User: A tryptophan on a helix marks this site on a NusG-like N-terminal domain-containing protein.

The target is: MSTERNWYVLYTAPRAEKKVAQRLEENGGEVYLPMIEEIRQWSDRKKKVSRPLFNGYVFVKTEKNKLWETLQIQGAVKFVNFSGDHAIVRDFEIEAIKRVVSTGVSIEVNTDNLSPGKQVRIIGGPMQGFEGECIQKANQDFFIIRVPSIHQTVMVNVPSKFLQIKD

The starting minibinder is: DDEEDEEEERRYIRVLRELKEEFLEMFRSFQEEAKRISDPRERKRYMKALKRMKKRFEKNIARHEESLREFRRSQ

Predicted complex (target, then binder):
């Protein structure tokens, strides 16, 4: 049965992510494009710019048998796959990313294989109340969300004083 | 900025190559299936569908390659 809806990963032409997401939404699609703000150097001043958290990727929740028609949207290139299997992002991973993005904190994305960390509760700062995995890298602590299907990990630096190790 | 654009360009080129390779593999598989169709009329219809699919793919690739050239010009 191909009626099951999953979050698939759509690769778009460079700089087309917002346009593609908008076109998909206008066609009634369920779409998520996580956007973050960065400050970029501009000649004699700094400028805020908005960019995708995952460059080139738009998440699309749909049925497997509708992927080909989704590709008809201008700027859509292909659905990400590894070894012939389409990448599927789990609902809880999408929801976790949405929660983190909503805080407005600085977010990094990492493609390295990261060793397992510890389970923590964040007890201070803008991420207060979050629970999940924390790793140490370069003597800094990071709260992370792993997205294994696309080999990427969302990372947020959290001061150690705000981390409570869970049993 | 210039490093990010170069990186995005290289990724786009790589993804387009992957798309072509995936299509060729799938197309060969369909050609092999066509050889197993014993009814000449059914086989002819199947071969026509393959030809249309290939033409559509070629047009799609041409559009992406033009989009890549446009991206390069905007650099």
């Amino acid at each position: 049965m191909s009626t099951e809806r999953n979050w698939y990963v759509l690769y778009t032409a460079p700089r087309a992510e917002k346009k593609v997401a908008q076109r998909l939404e206008e066609n009634g699609g369920e779409v998520y494009l996580p956007m973050i703000e960065e400050i970029r150097q501009w000649s004699d001043r700094k400028k805020k710019v908005s960019r995708p958290l995952f460059n080139g990727y738009v998440f699309v929740k749909t049925e497997k048998n509708k992927l080909w028609e989704t590709l008809q949207i201008q700027g859509a290139v292909k659905f990400v796959n590894f070894s012939g299997d389409h990448a599927i992002v789990r609902d809880f991973e999408i929801e976790a990313i949405k929660r983190v993005v909503s805080t407005g904190v600085s977010i990094e994305v990492n493609t390295d294989n990261l060793s397992p960390g510890k389970q923590v509760r964040i007890i201070g700062g803008p991420m207060q109340g979050f629970e999940g995995e924390c790793i140490q890298k370069a003597n800094q602590d990071f709260f992370i969300i792993r997205v294994p299907s696309i080999h990427q990990t969302v990372m947020v630096n959290v001061p150690s004083k705000f981390l409570q190790i869970k049993d | 900025d210039d490093e990010e654009d170069e990186e995005e360009e290289r990724r786009y080129i790589r993804v387009l190559r992957e798309l072509k390779e995936e299509f060729l593999e799938m197309f060969r598989s369909f050609q092999e299936e066509a050889k197993r169709i014993s009814d000449p009329r059914e086989r002819k219809r199947y071969m026509k569908a393959l030809k249309r699919m290939k033409k559509r793919f070629e047009k799609n690739i041409a559009r992406h390659e033009e989009s890549l050239r446009e991206f390069r010009r905007s650099q």

How should I read the effects of mutating the binder?

Advisor: However believable they look, all structures and outcomes here are computed, not measured. Each step is compared with the working design, the best one so far.

User: What do E8N and Y12F do?

Advisor: Predicted affinity holds steady, so neither is kept. In the binder's first helix, Asn8 only grazes target Pro14, where Glu8 rests. Phe12 preserves Tyr12's backbone hydrogen bond to target Tyr11 and its packing against target Ala13 and Pro14, suggesting that the hydroxyl is dispensable.

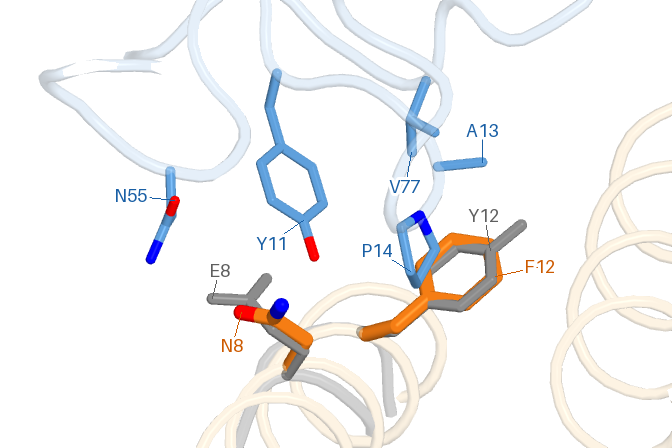
Y12F and E8N (old side chains gray, new orange) with target Tyr11, Pro14 and Asn55 (blue). In every panel, a dashed line is a polar contact in that particular model; the text goes by what most predictions agree on, which may be fewer bonds.

User: And V15W with F71D?

Advisor: Predicted affinity falls sharply, and the binder cannot be placed reliably. In the working design, Val15 lies against target Tyr11 and Lys78, and the second helix's Phe71 against target Pro14 and Arg15. Crowding by tryptophan or loss of the phenyl ring could be responsible.

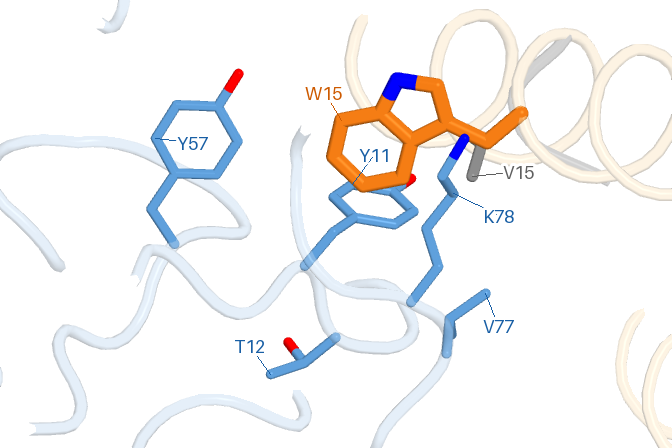
V15W laid onto the earlier pose, near target Tyr11 and Lys78.

User: What comes of Y12L with F71Y?

Advisor: The predicted effect is strongly negative, with no trustworthy pose. Both original rings rest on target Pro14. Since binder position 71 stays aromatic, losing the ring at position 12 is the more plausible cause.

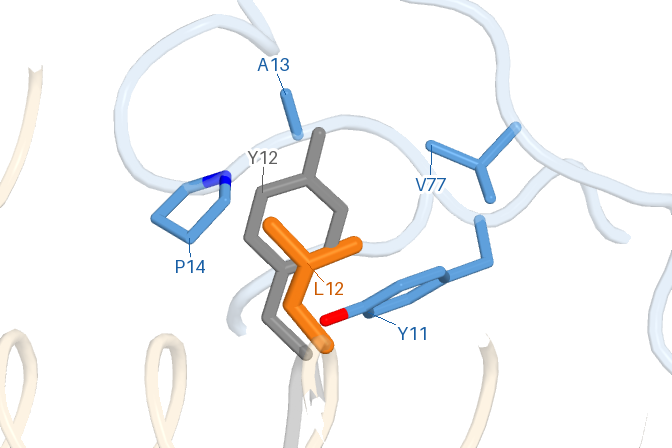
Y12L laid onto the earlier pose, near target Tyr11, Ala13 and Pro14.

User: What about L19A?

Advisor: It is predicted to improve binding and joins the working design. Alanine still touches target Lys78, while binder Leu16 and Phe23 gain contacts with target Val77 and Trp68, respectively. A smaller side chain may let the first helix settle more snugly.

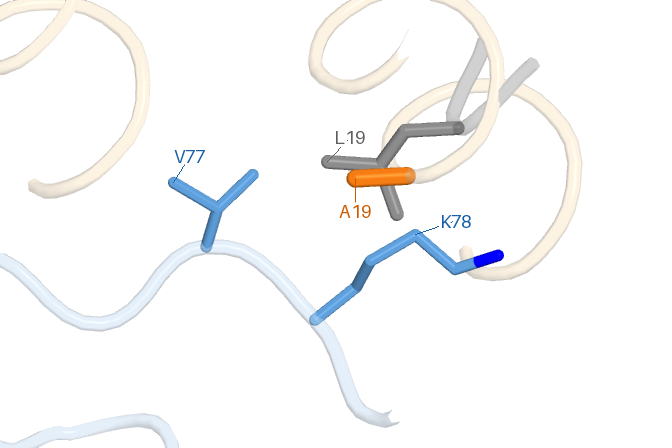
L19A beside target Val77 and Lys78.

User: How does L16I fare?

Advisor: The predicted effect is neutral, and Leu16 stays. Isoleucine, which branches nearer the backbone, loses most of leucine's contact with target Val77, but binder Val15 now reaches that residue, perhaps compensating.

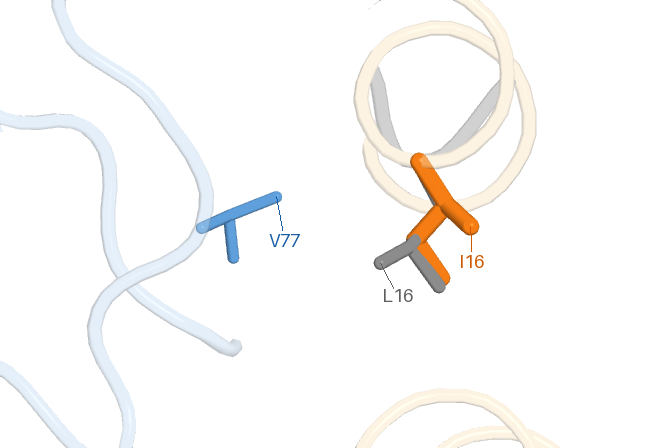
L16I beside target Val77.

User: What happens with Y12Q and V15I?

Advisor: The pair badly underperforms in silico, and the pose shifts. Binder Ile15 keeps valine's partners, but Gln12 touches only target Pro14, whereas tyrosine also engages target Tyr11, Ala13 and Val77. The missing ring seems the likelier cause.

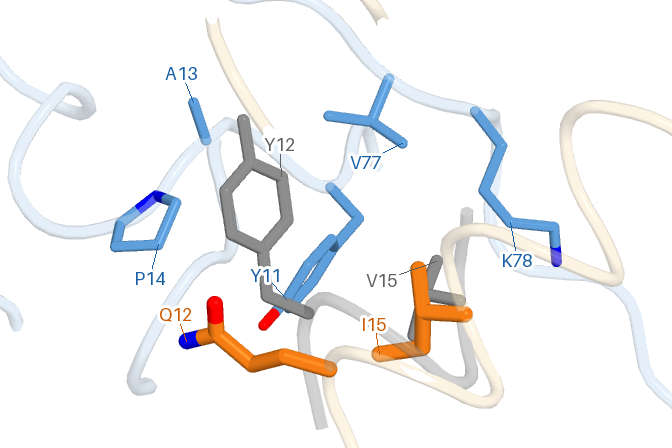
Y12Q and V15I with target Tyr11, Pro14, Val77 and Lys78.

User: And Y12L with A19W?

Advisor: Together they are predicted to impair binding severely. Binder Trp19 reaches beyond target Lys78 to Trp68 and Leu71, and hydrogen bonds to the backbone of target Val77. Binder Leu12, however, retains only target Pro14. The new contacts may fail to offset that loss, or tryptophan's bulk may carry its own cost.

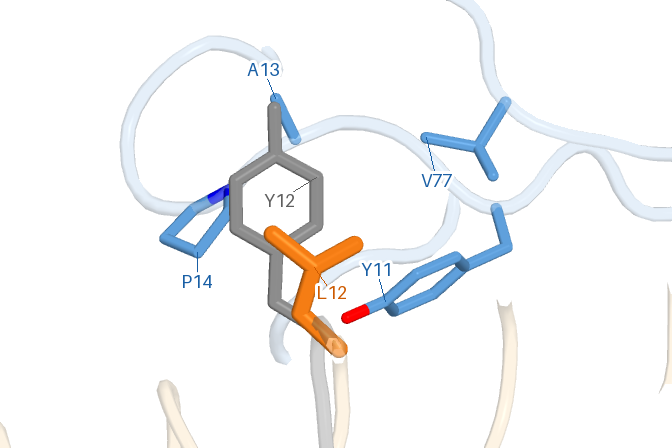
Y12L with target Tyr11, Ala13, Pro14 and Val77.

User: What follows from E22D and H64A?

Advisor: Predicted affinity falls. Binder Asp22 keeps the salt bridge to target Lys78 but lacks glutamate's hydrogen bond to target Asn81. In the second helix, His64 lies against target Gly75 and Val77 and hydrogen bonds to the backbone of target Ala76, while alanine makes no lasting contact. Either shortening could contribute.

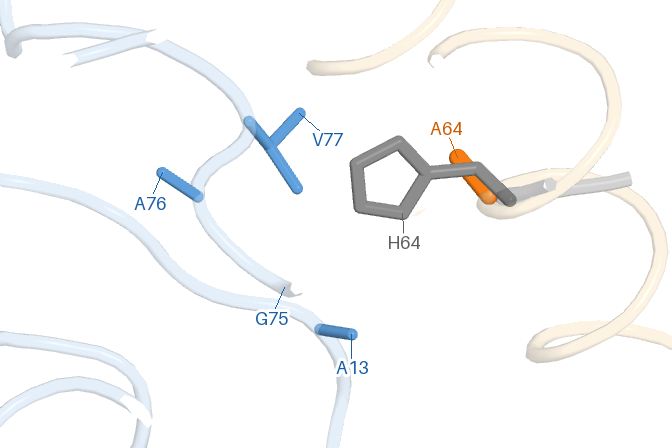
H64A with target Gly75, Ala76 and Val77.

User: How about R11W with R56D?

Advisor: This step underperforms in silico. Binder Arg11 rests on target Tyr11 and hydrogen bonds to target Tyr57 and the backbone of Asn55, and tryptophan sustains none of this. Binder position 56 only brushes the target either way, so losing Arg11's long, polar side chain probably matters more.

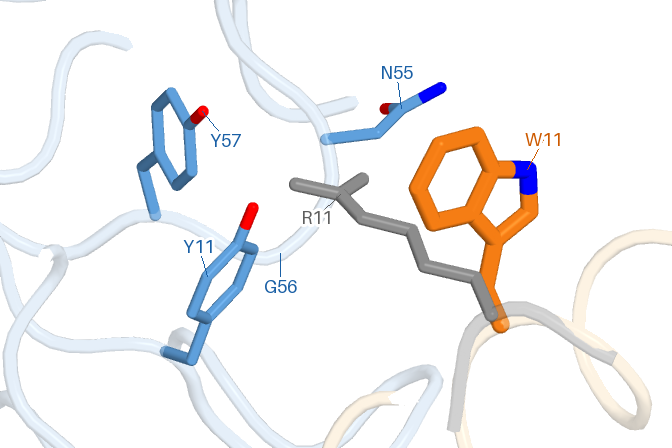
R11W with target Tyr11, Asn55 and Tyr57.

User: What does Y12V do?

Advisor: Predicted affinity falls steeply, and no dependable pose emerges. This single mutation isolates binder Tyr12. A short, branched valine presumably cannot span target Ala13, Pro14 and Val77 as the broad ring does.

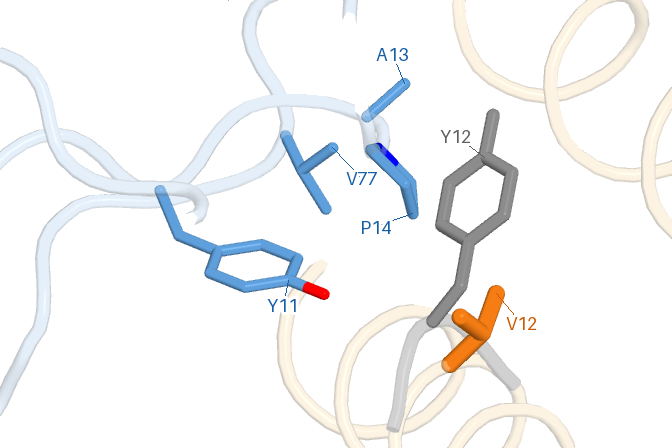
Y12V laid onto the earlier pose, near target Ala13, Pro14 and Val77.

User: And E18D with F23M?

Advisor: Predicted binding is about the same, so neither is adopted. Binder Asp18 touches target Lys78 without glutamate's salt bridge. Binder Met23 takes phenylalanine's place against target Trp68, joined by binder Phe27, which suggests that this patch accepts different nonpolar shapes.

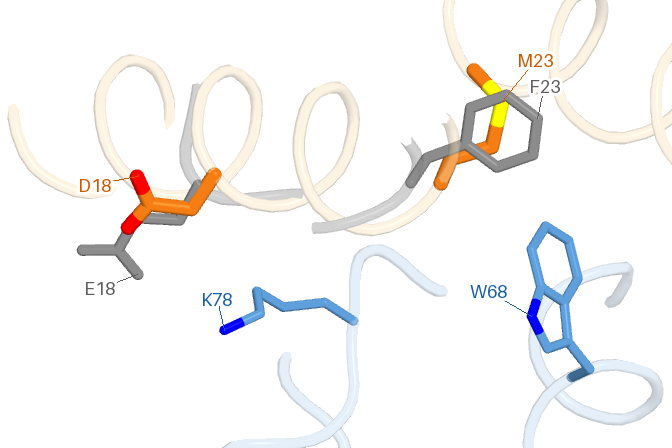
F23M and E18D with target Trp68 and Lys78.

User: What is the effect of F57S?

Advisor: It ties with the working design in silico, and Phe57 stays. Serine gives up most of this second-helix residue's contact with target Trp68, while binder Ala19 gains one with target Val77. This particular ring appears to contribute little.

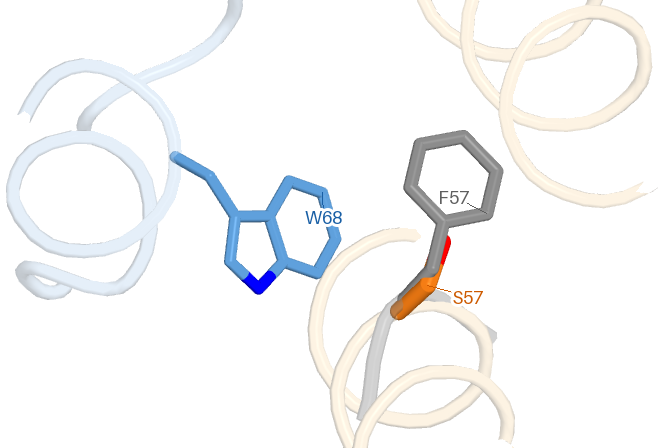
F57S beside target Trp68.

User: How do Y12I and F57W fare?

Advisor: The predicted effect is heavily negative. Binder Trp57 still meets target Trp68, but Ile12 holds on to target Pro14 alone, and binder Asp5 loses its salt bridge to target Arg15. Being hydrophobic is apparently not enough at position 12.

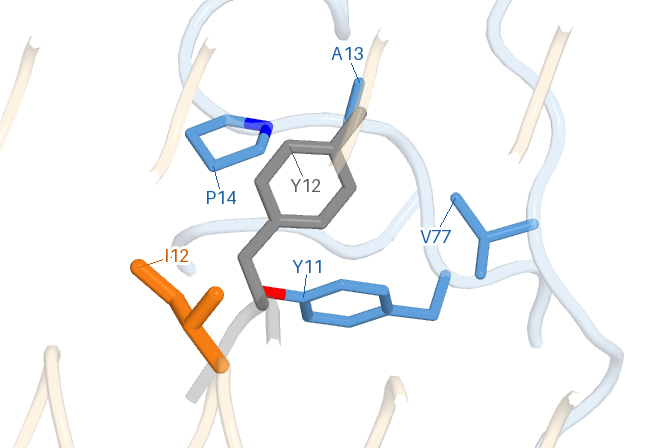
Y12I with target Tyr11, Ala13, Pro14 and Val77.

User: What about Y12E with F57D?

Advisor: Predicted affinity falls a long way, leaving the pose uncertain. Carboxylates replace the rings that lie against target Pro14 and Trp68, and burying charge on such surfaces is generally costly. The earlier steps point toward position 12, though Asp57 may add to the loss.

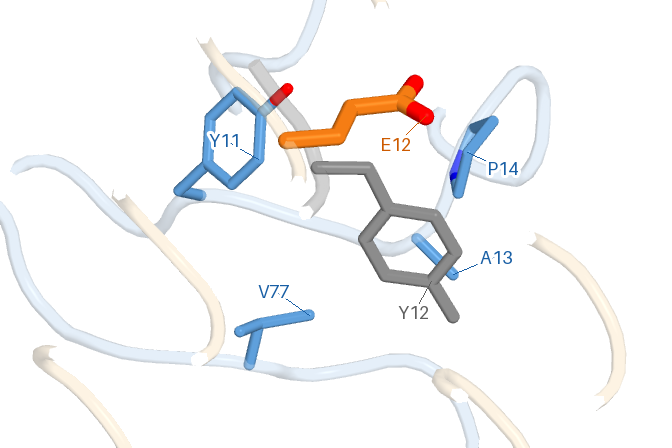
Y12E laid onto the earlier pose, near target Ala13, Pro14 and Val77.

User: And A19D?

Advisor: It is predicted to impair binding. Aspartate touches target Lys78 as alanine does, but forms no salt bridge despite the opposite charge. Binder Leu16, Met26 and Asn60 lose their contacts with target Val77, Trp68 and Gln72, respectively. A larger, charged group may disturb the close fit that alanine allows.

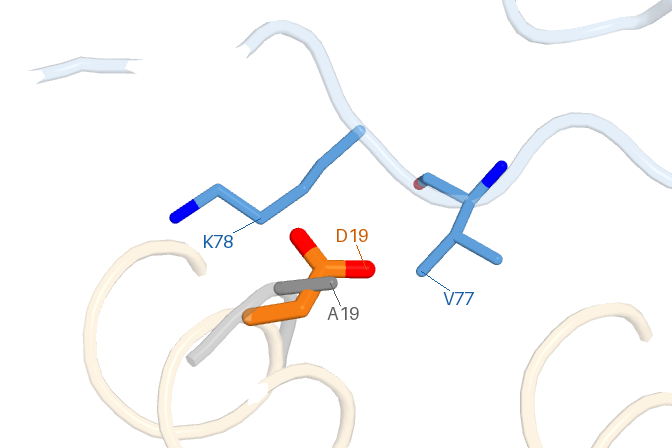
A19D beside target Val77 and Lys78.

User: What happens with E8D and H64Y?

Advisor: They underperform in silico by a wide margin. Binder Asp8 trades packing on target Pro14 for a salt bridge with target Arg15, and Tyr64 keeps histidine's contacts, so the local picture does not explain the drop. Losses elsewhere, including binder Tyr12's backbone hydrogen bond and Leu16's contact with target Val77, hint at a poorer overall fit.

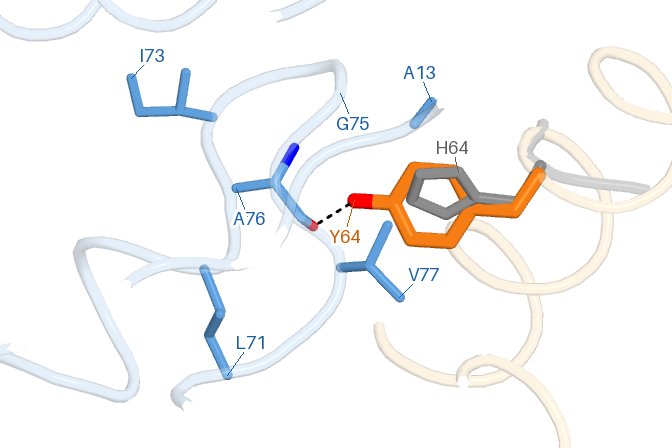
H64Y with target Gly75, Ala76 and Val77.

User: How about V15L with R56Q?

Advisor: Predicted affinity rises, and both mutations enter the working design. Binder Leu15 meets target Tyr11 and Lys78 as valine does, and Gln56 only skims target Gln72. Leucine may fill the space better, or removing arginine's charge may help; the contacts do not settle which.

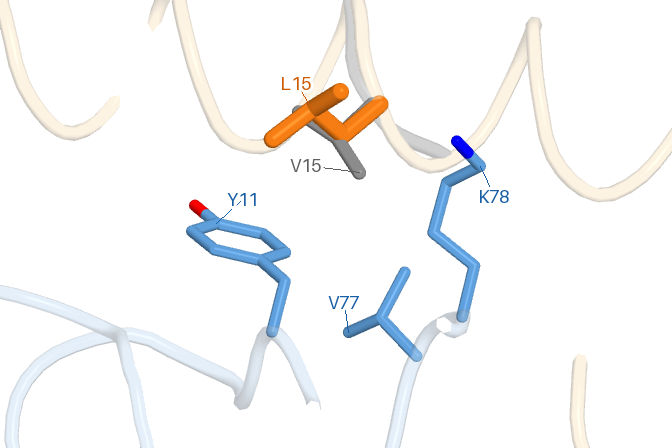
V15L with target Tyr11, Val77 and Lys78.

User: What do E8M and L15F do?

Advisor: The pair outperforms the working design in silico and is kept. Binder Met8 lies against target Pro14 and Arg15, which Glu8 by now only grazes. Phe15 keeps leucine's partners, and binder Tyr12 regains the backbone hydrogen bond lost in the previous step. More nonpolar surface against the target may explain the gain, though neither mutation can be credited alone.

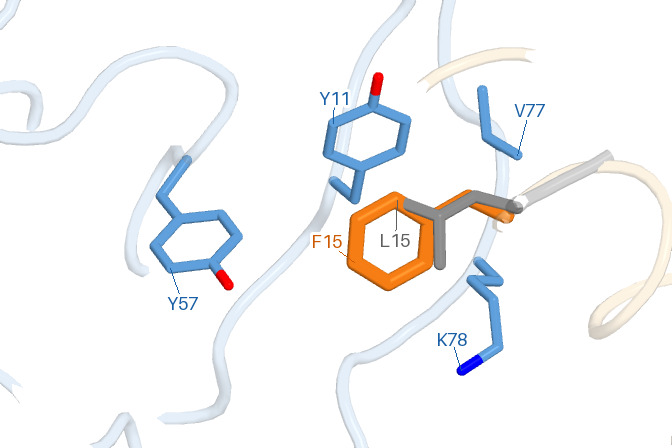
L15F with target Tyr11, Tyr57, Val77 and Lys78.

User: Which design is best overall?

Advisor: The one carrying E8M, V15F, L19A and R56Q. It far outperforms the start in silico, and its interface is predicted with confidence.

Its sequence is: DDEEDEEMERRYIRFLREAKEEFLEMFRSFQEEAKRISDPRERKRYMKALKRMKKQFEKNIARHEESLREFRRSQ

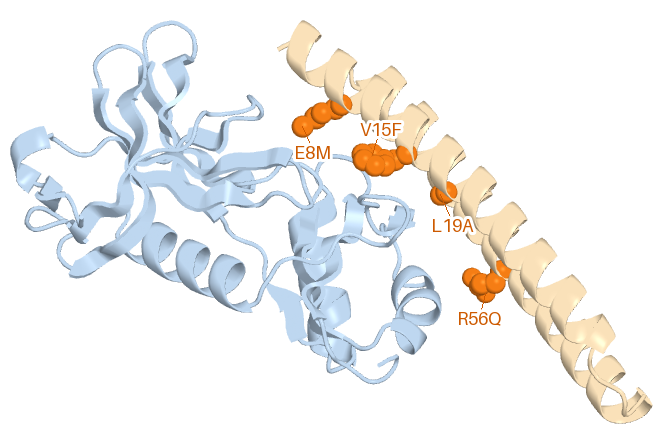
The final complex, with the target pale blue, the binder pale orange and the side chains that differ from the start as orange spheres.

User: So what does this target want from a binder?

Advisor: Above all, the predictions favor an aromatic ring at binder position 12, lying across target Ala13, Pro14 and Val77. Around it, they favor methionine at 8 together with phenylalanine at 15, and a small alanine at 19 beside target Lys78. Binder Arg11 and His64, which hydrogen bond to the backbone of target loops, appear worth keeping, as does Glu22 opposite Lys78, although that evidence comes from paired mutations. Binder positions 23 and 57, facing target Trp68, look more forgiving.

The predictions argue against aliphatic, amide or acidic side chains at 12 and aspartate at 19. Tryptophan at 11 or 15, alanine or tyrosine at 64 and aspartate at 71 are also suspect, with less certainty because each comes with another mutation.